# Tuning a minibinder against ubiquitin-fold modifier-conjugating enzyme 1

The starting design is a 75-residue helical minibinder that lays its second helix across ubiquitin-fold modifier-conjugating enzyme 1.

Target sequence: MADEATRKAVSQIPLLKTHAGPRDRALWPQRLKEEYQALIHFVEQNKAADNDWFRLESNADGTRWTGTCWYIHELLRYEFRLEFDIPVTYPDTAPEVAVPELDGKTAKMYRGGKICLTEHFAPLWARNAPRFGLAHLMALGLGPWLAVEIPDLISKGIVVHKERQAEPAAE

Starting design: NFLREILNDPSYSLEEKIFILYAIHFRRQQRDLQRARRGGSPRAKRRALRRARRNKRRLKEKIESLVRERRRRQQ

Folding the sequences together gives this model.
């Protein structure tokens, strides 16, 4: 059922098994364990490929997540904070990732800095539930969004590298 | 190859195909730029930047080609 191209794009991320959301007291801990295992695996692969571009951590019960991502444009490394909640219908529904520092700065974003993924992302996610998890959200959701939006925001002067913010540019 | 098979598969919408192209582009571009940033000589860094700009241009051209192809098929 999951299409082959999507699986190859994320072939280095373990598929998840447990179909449970945060209100499933019996099975959520197992699902959360699977999520951390897949995230650790994906981050280790990214480090080995010289592309260590995000970190995530959660609160104690795994329902609120925060993190940091990095994006390289013109050899400068930009850093953004991430946050999202696990929806009650997870894993059937993907979380809405927020980048609060960019709230109101691009049309590809909803209120509160929640990134606007293309309309076909939700069906793609749904056809792969419960096998897609938070690592897949990063790889297929956030990563492509950054590649489209961050260069444009930099070219418009809306996103400026921290060193350039602290030191006035000389023409 | 395999990307050609996906791009020619009518079960994928144009928007899904564009999304897949961007996901692949992100992974390749960020790896290449991180490697150049961390350990590349000044010459290697310049080559990596030229390649990244060229690859982004080629991605846009590929997307434009797909849009034109869909319009021909619908007419």
């Amino acid at each position: 059922m999951a299409d082959e191209a999507t699986r190859k794009a994320v072939s280095q991320i373990p598929l998840l098994k447990t179909h449970a959301g945060p209100r499933d007291r019996a099975l959520w801990p197992q699902r959360l364990k699977e999520e951390y295992q897949a995230l650790i695996h994906f981050v280790e692969q990214n480090k080995a490929a010289d592309n260590d571009w995000f970190r995530l951590e959660s609160n104690a019960d795994g329902t609120r997540w925060t993190g940091t991502c990095w994006y390289i444009h013109e050899l400068l490394r930009y850093e953004f904070r991430l946050e999202f909640d696990i929806p009650v219908t997870y894993p059937d529904t993907a979380p809405e990732v927020a980048v609060p520092e960019l709230d109101g700065k691009t049309a590809k974003m909803y209120r509160g800095g929640k990134i606007c993924l293309t309309e076909h992302f939700a069906p793609l996610w749904a056809r792969n539930a419960p096998r897609f998890g938070l690592a897949h959200l990063m790889a297929l959701g956030l990563g492509p969004w950054l590649a489209v939006e961050i260069p444009d925001l930099i070219s418009k002067g809306i996103v400026v590298h921290k060193e350039r913010q602290a030191e006035p540019a000389a023409e | 190859n395999f990307l050609r098979e996906i791009l020619n598969d009518p079960s994928y919408s144009l928007e899904e195909k564009i999304f897949i192209l961007y996901a692949i582009h992100f992974r390749r571009q960020q790896r290449d730029l991180q490697r150049a940033r961390r350990g590349g000589s000044p010459r290697a860094k310049r080559r990596a930047l030229r390649r990244a700009r060229r690859n982004k241009r080629r991605l846009k051209e590929k997307i434009e080609s797909l849009v034109r192809e869909r319009r021909r098929r619908q007419q």

On helix 2, binder Phe19, Tyr22 and Phe26 cover a largely hydrophobic surface that includes target Tyr71, Phe121 and Pro144. Further along, binder Gln30 and Leu33 meet target Ile72, and arginines pair with target Asp50. Helix 3 reaches target Glu74 and Leu75.

All structures and outcomes here reflect a prediction model's view of the interface, not laboratory measurements. Swaps always refer to binder residues, and each candidate is built on and compared with the baseline, the best design so far.

## 1. Gln30Asp + Arg38Glu

Gln30 lies against target Tyr71 and Ile72, hydrogen bonding to the latter's backbone, while Arg38 pairs with target Asp50. The predicted outcome is a large loss of affinity.

The binder can no longer be placed reliably. New acids near target Asp50 may be repelled, and aspartate cannot donate hydrogen bonds as glutamine does, but neither swap can be singled out.

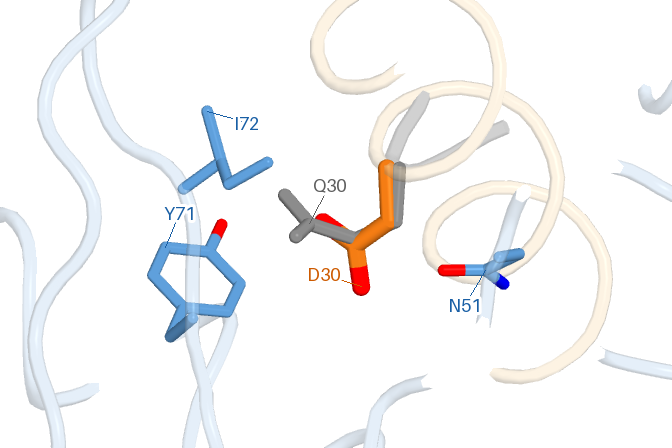
Gln30Asp beside target Asn51, Tyr71 and Ile72, with the old side chain gray, the new one orange and target residues blue. Throughout, dashed lines are the polar contacts of just the one model drawn; the text follows the consensus of the predictions, so the two can differ.

## 2. Phe19Tyr

Phe19 nestles among target His120, Phe121, Leu124, Leu140 and Pro144. Should the binder carry this swap, its affinity is expected to hold roughly steady, so the baseline stands.

Tyrosine hydrogen bonds to the backbone of target Leu117 but leaves Leu124, and binder Arg38 loses its salt bridge. The new bond may only repay the cost of burying a hydroxyl.

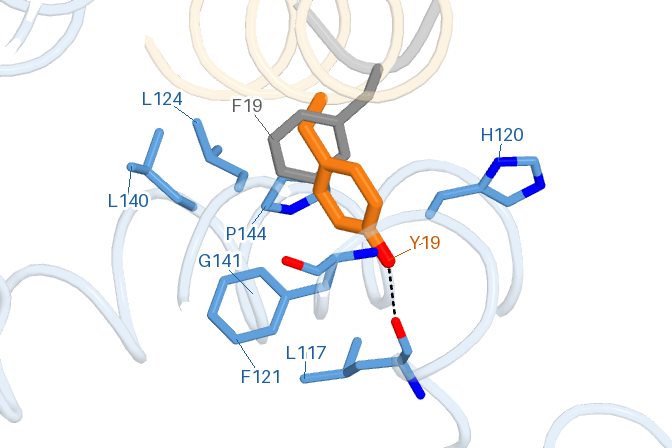
Phe19Tyr among target Leu117, His120, Phe121, Leu124, Leu140 and Pro144.

## 3. Glu15Phe + Leu33Val

Glu15 rests on target His120, and Leu33 on target Ile72. With these swaps, computed affinity decreases sharply.

Both positions keep their partners. The binder's N-terminus gains contacts, while its Gln29 loses a hydrogen bond to target Tyr71. These shifts do not clearly explain the drop, though valine's poor helix propensity might contribute.

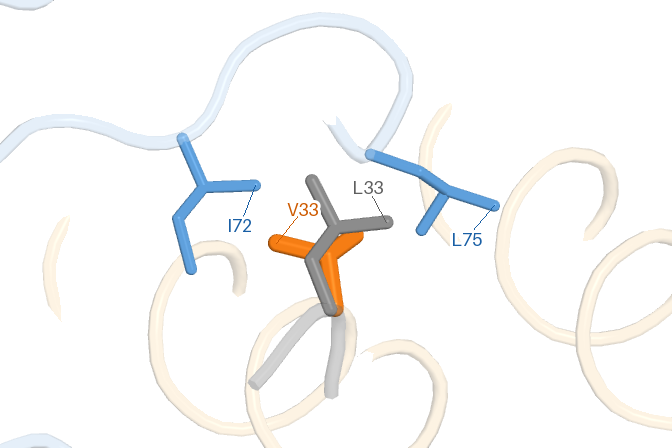
Leu33Val beside target Ile72 and Leu75.

## 4. Glu15Asp + Arg35Leu

Glu15 touches target His120, and Arg35 forms a salt bridge with target Asp50. Should the pair be adopted, the target is predicted to be held more weakly.

Asp15 adds a hydrogen bond to target His120, while Leu35 still touches target Asp50 but cannot complement its charge. The lost bridge is a plausible cause, as is aspartate's tendency to destabilize helices.

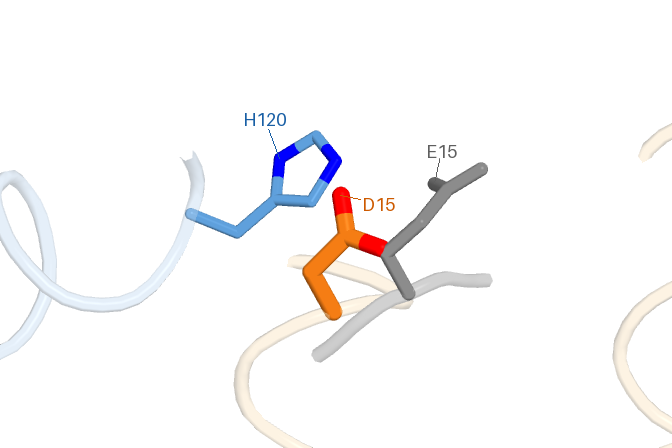
Glu15Asp beside target His120.

## 5. Tyr12Met + Leu49Phe

Tyr12, in a loop, grazes target Glu4 and Ala5, while Leu49, on helix 3, sits against target Glu74 and Leu75. When introduced together, the swaps severely impair modelled binding.

Met12 settles on target Ala5. Phe49 loses target Leu75, and binder Arg53 loses its salt bridge to target Glu74. The bulky ring may unseat helix 3, although the loop swap could also matter.

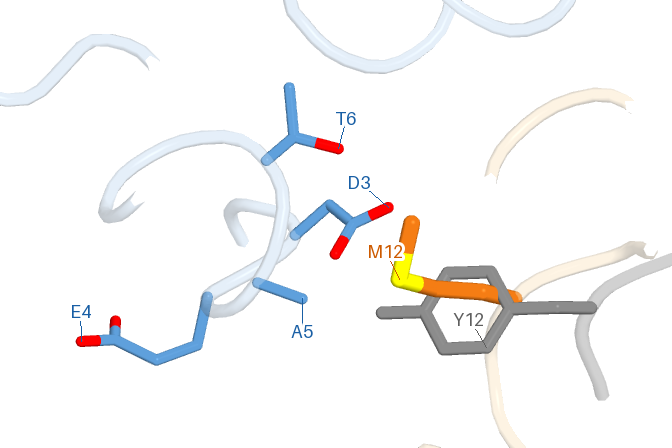
Tyr12Met near target Glu4 and Ala5.

## 6. Leu33Lys

Leu33 makes a hydrophobic contact with target Ile72. For this swap, the prediction is a large loss of affinity.

No dependable binding arrangement emerges. Lysine probably fares badly because its charged tip would have to shed water against a nonpolar patch.

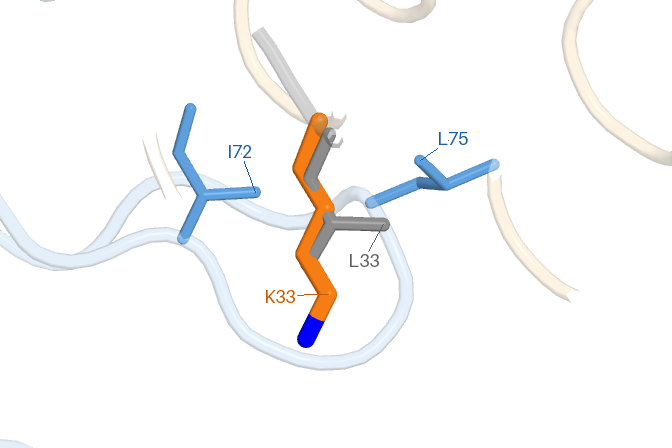
Leu33Lys beside target Ile72 and Leu75.

## 7. Phe19Trp

Phe19 occupies the hollow lined by target His120, Phe121, Leu124, Leu140 and Pro144. Should the binder carry tryptophan here, its affinity is predicted to rise. This candidate becomes the baseline.

Trp19 adds packing against target Leu117 and Trp145 and hydrogen bonds to the backbone of target Leu140. Binder Ile20 takes over the contact with target Leu124. Since tyrosine gains a backbone bond without benefit, the larger indole's fuller fit is the likelier explanation.

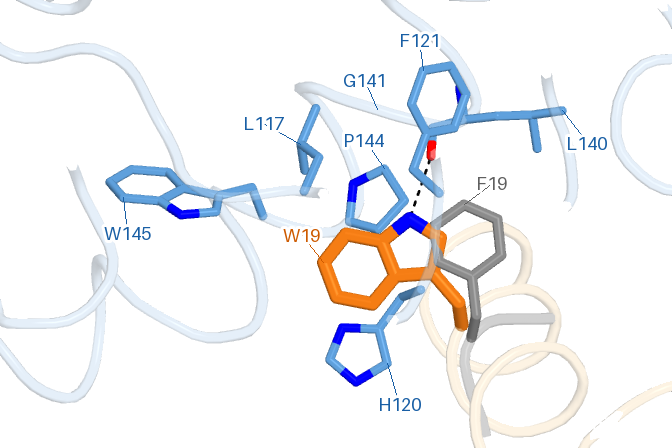
Phe19Trp among target Leu117, His120, Phe121, Leu140, Pro144 and Trp145.

## 8. Arg31Glu + Lys45Arg

Arg31, on helix 2, only brushes target Ala49, Asp50 and Asn51, while Lys45, on helix 3, leans on target Leu75. With both swaps, predicted affinity stays about the same, and neither is kept.

Glu31 meets target Ala49 and Asn51, Arg45 retains target Leu75, and binder Arg35 bonds to the backbone of target Ala49. These additions may be too exposed to count for much.

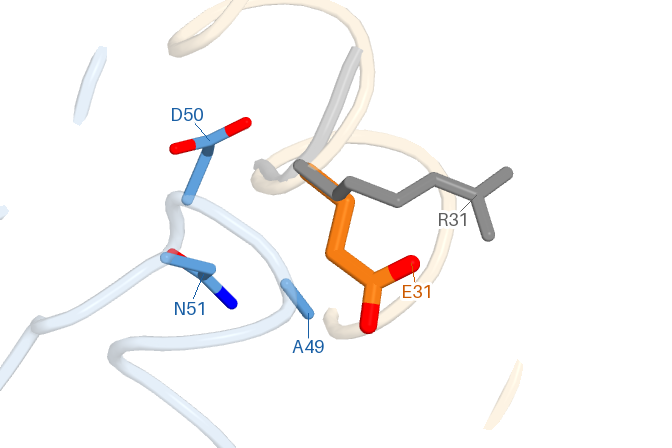
Arg31Glu near target Ala49, Asp50 and Asn51.

## 9. Gln34Asn + Lys45Gln

Gln34 spans target Asp50 and Ile72, and Lys45 touches target Leu75. Should both swaps be adopted, the target is expected to be held about as tightly. The baseline stays.

The shorter Asn34 keeps only target Ile72, and Gln45 retains target Leu75. Neither the extra reach nor the positive charge appears essential.

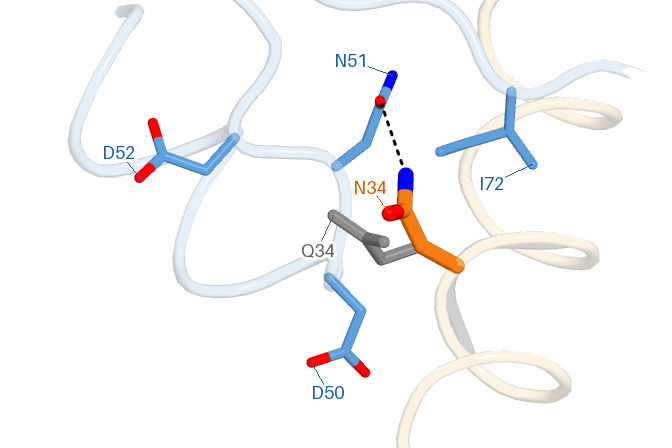
Gln34Asn near target Asp50 and Ile72.

## 10. Phe2Leu + Glu16Val

In the current baseline, Phe2 on helix 1 has no stable target contact. Glu16, on helix 2, touches target Pro123 and Leu124 and pairs with target Arg127. When introduced together, the swaps improve predicted binding, and both join Trp19 in the baseline.

Leu2 fits against target Ser11 and Phe132, its backbone bonding to that serine, and Val16 covers target His120 and Leu124. In the binder's loop, Asp9 takes over the salt bridge to target Arg127, and Tyr12 bonds to target Asn128. Binder Glu15 and Ile20 lose their packing. The aliphatic side chains may let this whole end seat better, but their separate contributions are unknown.

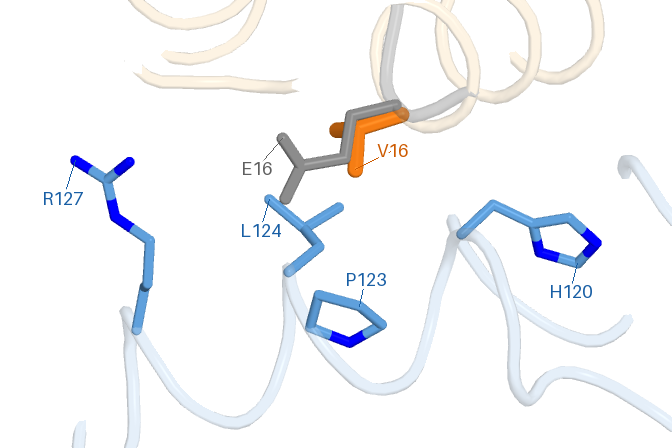
Glu16Val beside target His120, Pro123, Leu124 and Arg127.

## 11. Asn1Ser

Asn1 touches target Arg7 and hydrogen bonds to target Ser11. The predicted outcome is essentially no change in affinity, and the swap is set aside.

Ser1 hardly reaches either residue, suggesting that the terminal side chain adds little. Binder Leu33 gains target Leu75, while binder Gln29 loses its bond to target Tyr71.

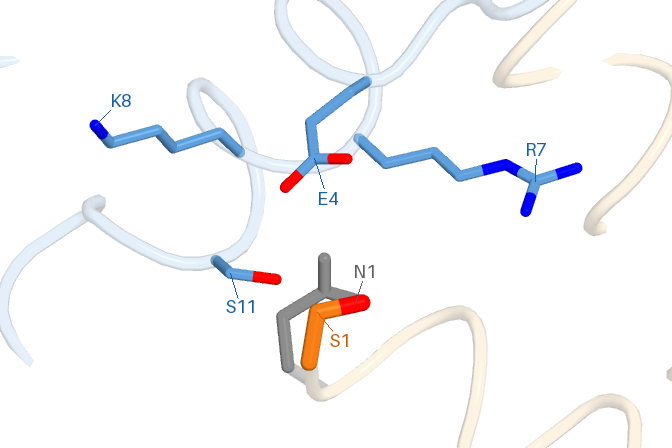
Asn1Ser near target Arg7 and Ser11.

## 12. Leu3Ile + Lys45Gln

Leu3, on helix 1, lies against target Arg7 and Val10, and Lys45 against target Leu75. Should the binder carry both swaps, its modelled affinity holds roughly steady. Neither is retained.

Both positions keep their partners, and the Ile3 backbone bonds to target Ser11. Binder Arg38 again loses its salt bridge without evident cost, so that pairing seems dispensable.

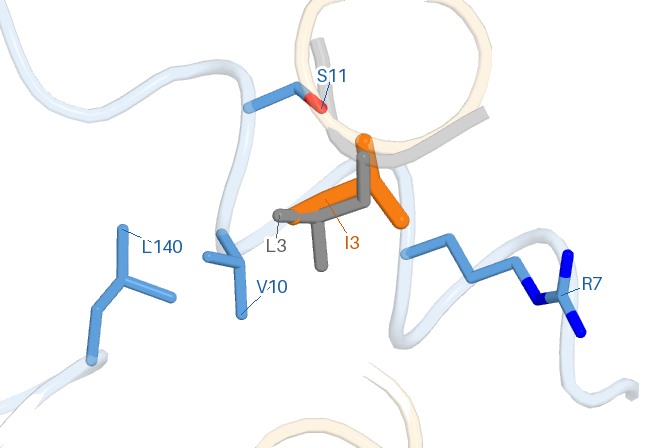
Leu3Ile beside target Arg7, Val10 and Ser11.

## 13. Leu3Ile + Ile24Leu

Leu3 contacts target Arg7 and Val10, and Ile24 reaches the same arginine from helix 2. With these swaps, affinity is expected to stay about level, leaving the baseline unchanged.

Ile3 trades target Arg7 for a backbone bond to target Ser11, while Leu24 extends to target Ala2 and Thr6. Exchanging these isomers probably preserves similar hydrophobic coverage.

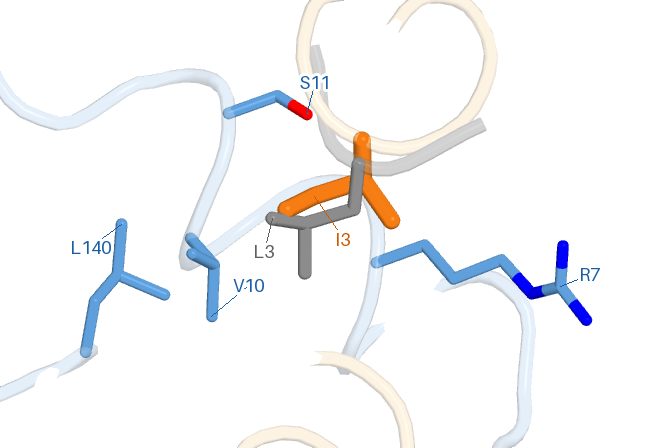
Leu3Ile with target Arg7, Val10, Ser11 and Leu140.

## 14. Lys45Gln

Lys45 rests on target Leu75. Should this swap be adopted alone, the target is predicted to be held about equally tightly, so lysine stays.

Gln45 makes the same contact. Lysine, arginine and glutamine all offer a methylene stem, which is probably all the target leucine needs.

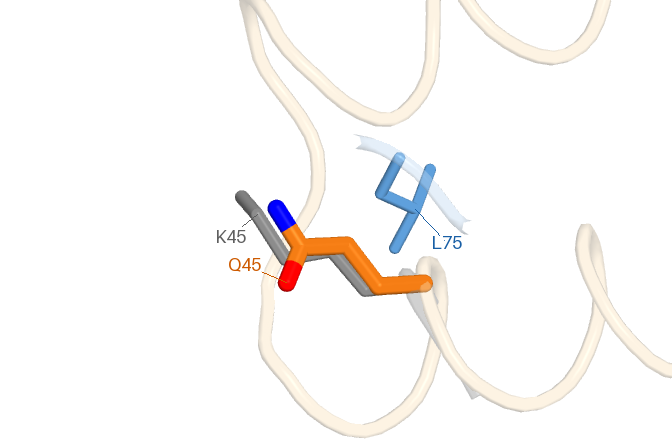
Lys45Gln beside target Leu75.

## 15. Arg27Thr + Gln34Asn

Arg27 lies along target Thr6 and Ala9 and hydrogen bonds with target Asn46 and Asn51. Gln34 touches target Asp50 and Ile72. When introduced together, the swaps have little effect on computed binding and are not kept.

Thr27 retains only target Thr6, Asn34 keeps both partners, and binder Arg37 loses its bond to the backbone of target Leu75. Water may satisfy these polar groups nearly as well.

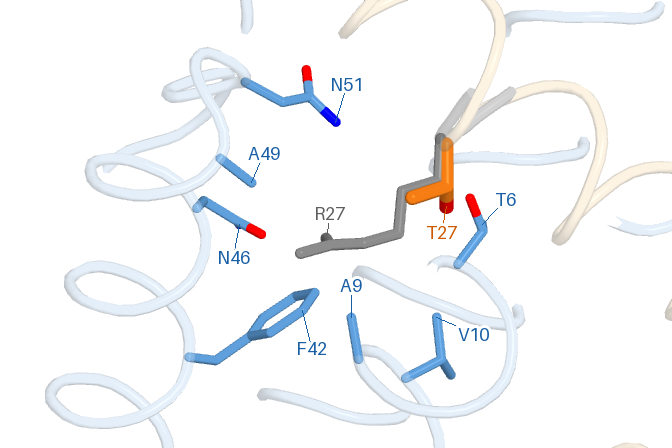
Arg27Thr near target Thr6, Ala9, Asn46 and Asn51.

## 16. Ile24Leu

Ile24 touches target Arg7. For this swap alone, the prediction is no appreciable change in affinity, and the baseline stands.

Leu24 adds target Ala2 and Thr6, while binder Leu2 stops packing against target Ser11. Extra contact near the target's N-terminus seems to be worth little.

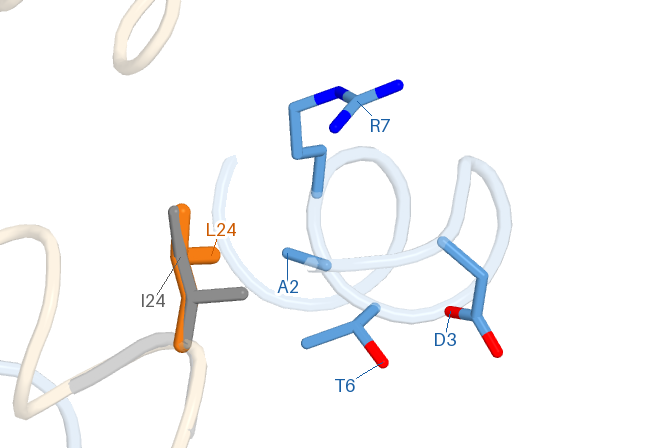
Ile24Leu beside target Ala2, Thr6 and Arg7.

## 17. Ile24Leu + Lys45Gln

Ile24 meets target Arg7, and Lys45 meets target Leu75. Should the binder carry both swaps, its affinity is expected to remain similar. Neither goes forward.

Both contacts persist and Leu24 adds target Thr6, while binder Leu2 loses some packing and Arg38 its salt bridge. The swaps, each neutral alone, appear to act independently.

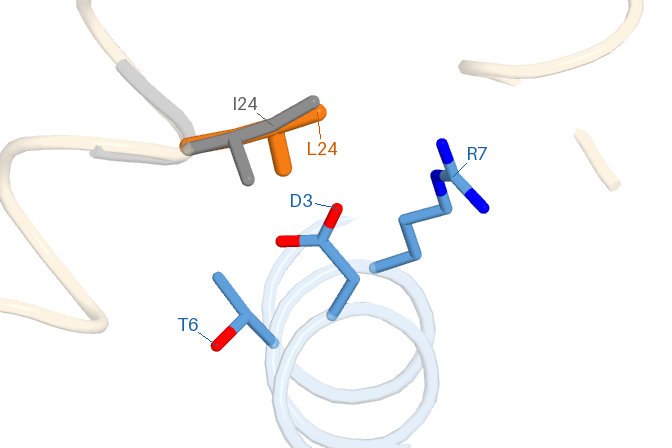
Ile24Leu with target Asp3, Thr6 and Arg7.

## 18. Asn1Ser + Leu3Ile

Asn1 contacts target Arg7 and Ser11, and Leu3 contacts target Arg7 and Val10. With this pair, predicted affinity more or less stays put, as does the baseline.

Ser1 largely disengages, Ile3 adds a backbone bond to target Ser11, and binder Arg4 loses a salt bridge to target Glu4. This edge seems tolerant of small polar rearrangements.

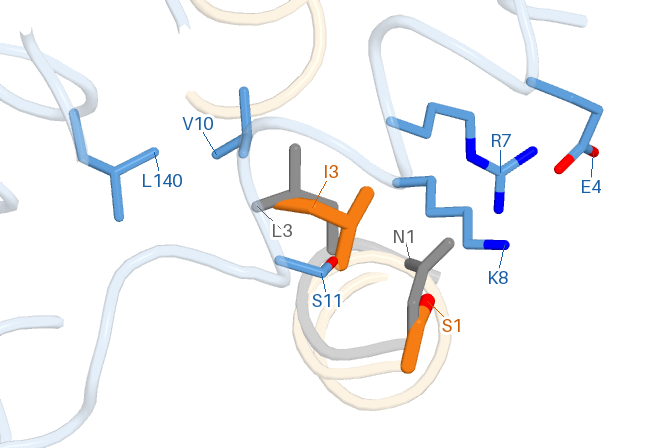
Asn1Ser + Leu3Ile near target Glu4, Arg7, Val10 and Ser11.

## The resulting design

The overall best is candidate 10, carrying Phe2Leu + Glu16Val + Phe19Trp. It is predicted to bind far better than the starting design, and its interface is modelled with confidence.

Final sequence: NLLREILNDPSYSLEVKIWILYAIHFRRQQRDLQRARRGGSPRAKRRALRRARRNKRRLKEKIESLVRERRRRQQ

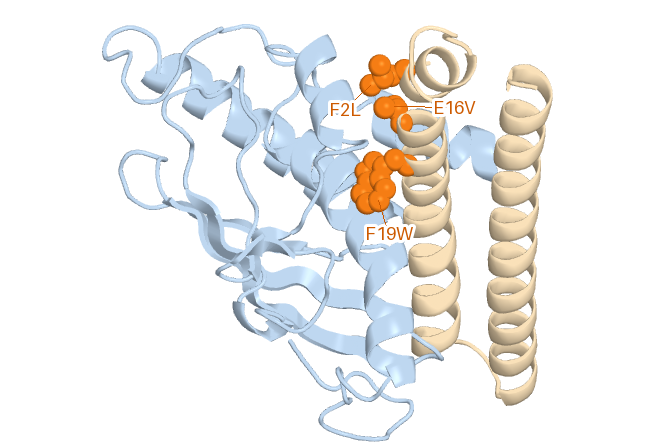
The whole final complex, with the target pale blue, the binder pale orange and side chains that differ from the start as orange spheres.

## What this target wants

The predictions favor an aromatic core on binder helix 2. Tryptophan at position 19 suits the hollow around target Phe121 and Trp145 better than phenylalanine or tyrosine. Binder Tyr22 and Phe26, never varied, extend that core, and Leu33 gives target Ile72 a nonpolar partner. Binder Leu2 and Val16 are favored as a pair, placing aliphatic groups against target Phe132 and Leu124.

Around this core, the favored designs keep binder Gln30 bonded to the target backbone, and binder Arg35 and Arg53 paired with target Asp50 and Glu74. Binder positions 1, 3, 24, 27, 31, 34 and 45 tolerate the swaps tried without predicted gain.

The clearest thing to avoid is lysine at binder position 33. The predictions also disfavor Gln30Asp + Arg38Glu, Glu15Phe + Leu33Val, Tyr12Met + Leu49Phe and, less severely, Glu15Asp + Arg35Leu. Although blame within each pair is unresolved, they suggest keeping leucine at binder positions 33 and 49 and preserving positive charge opposite target Asp50.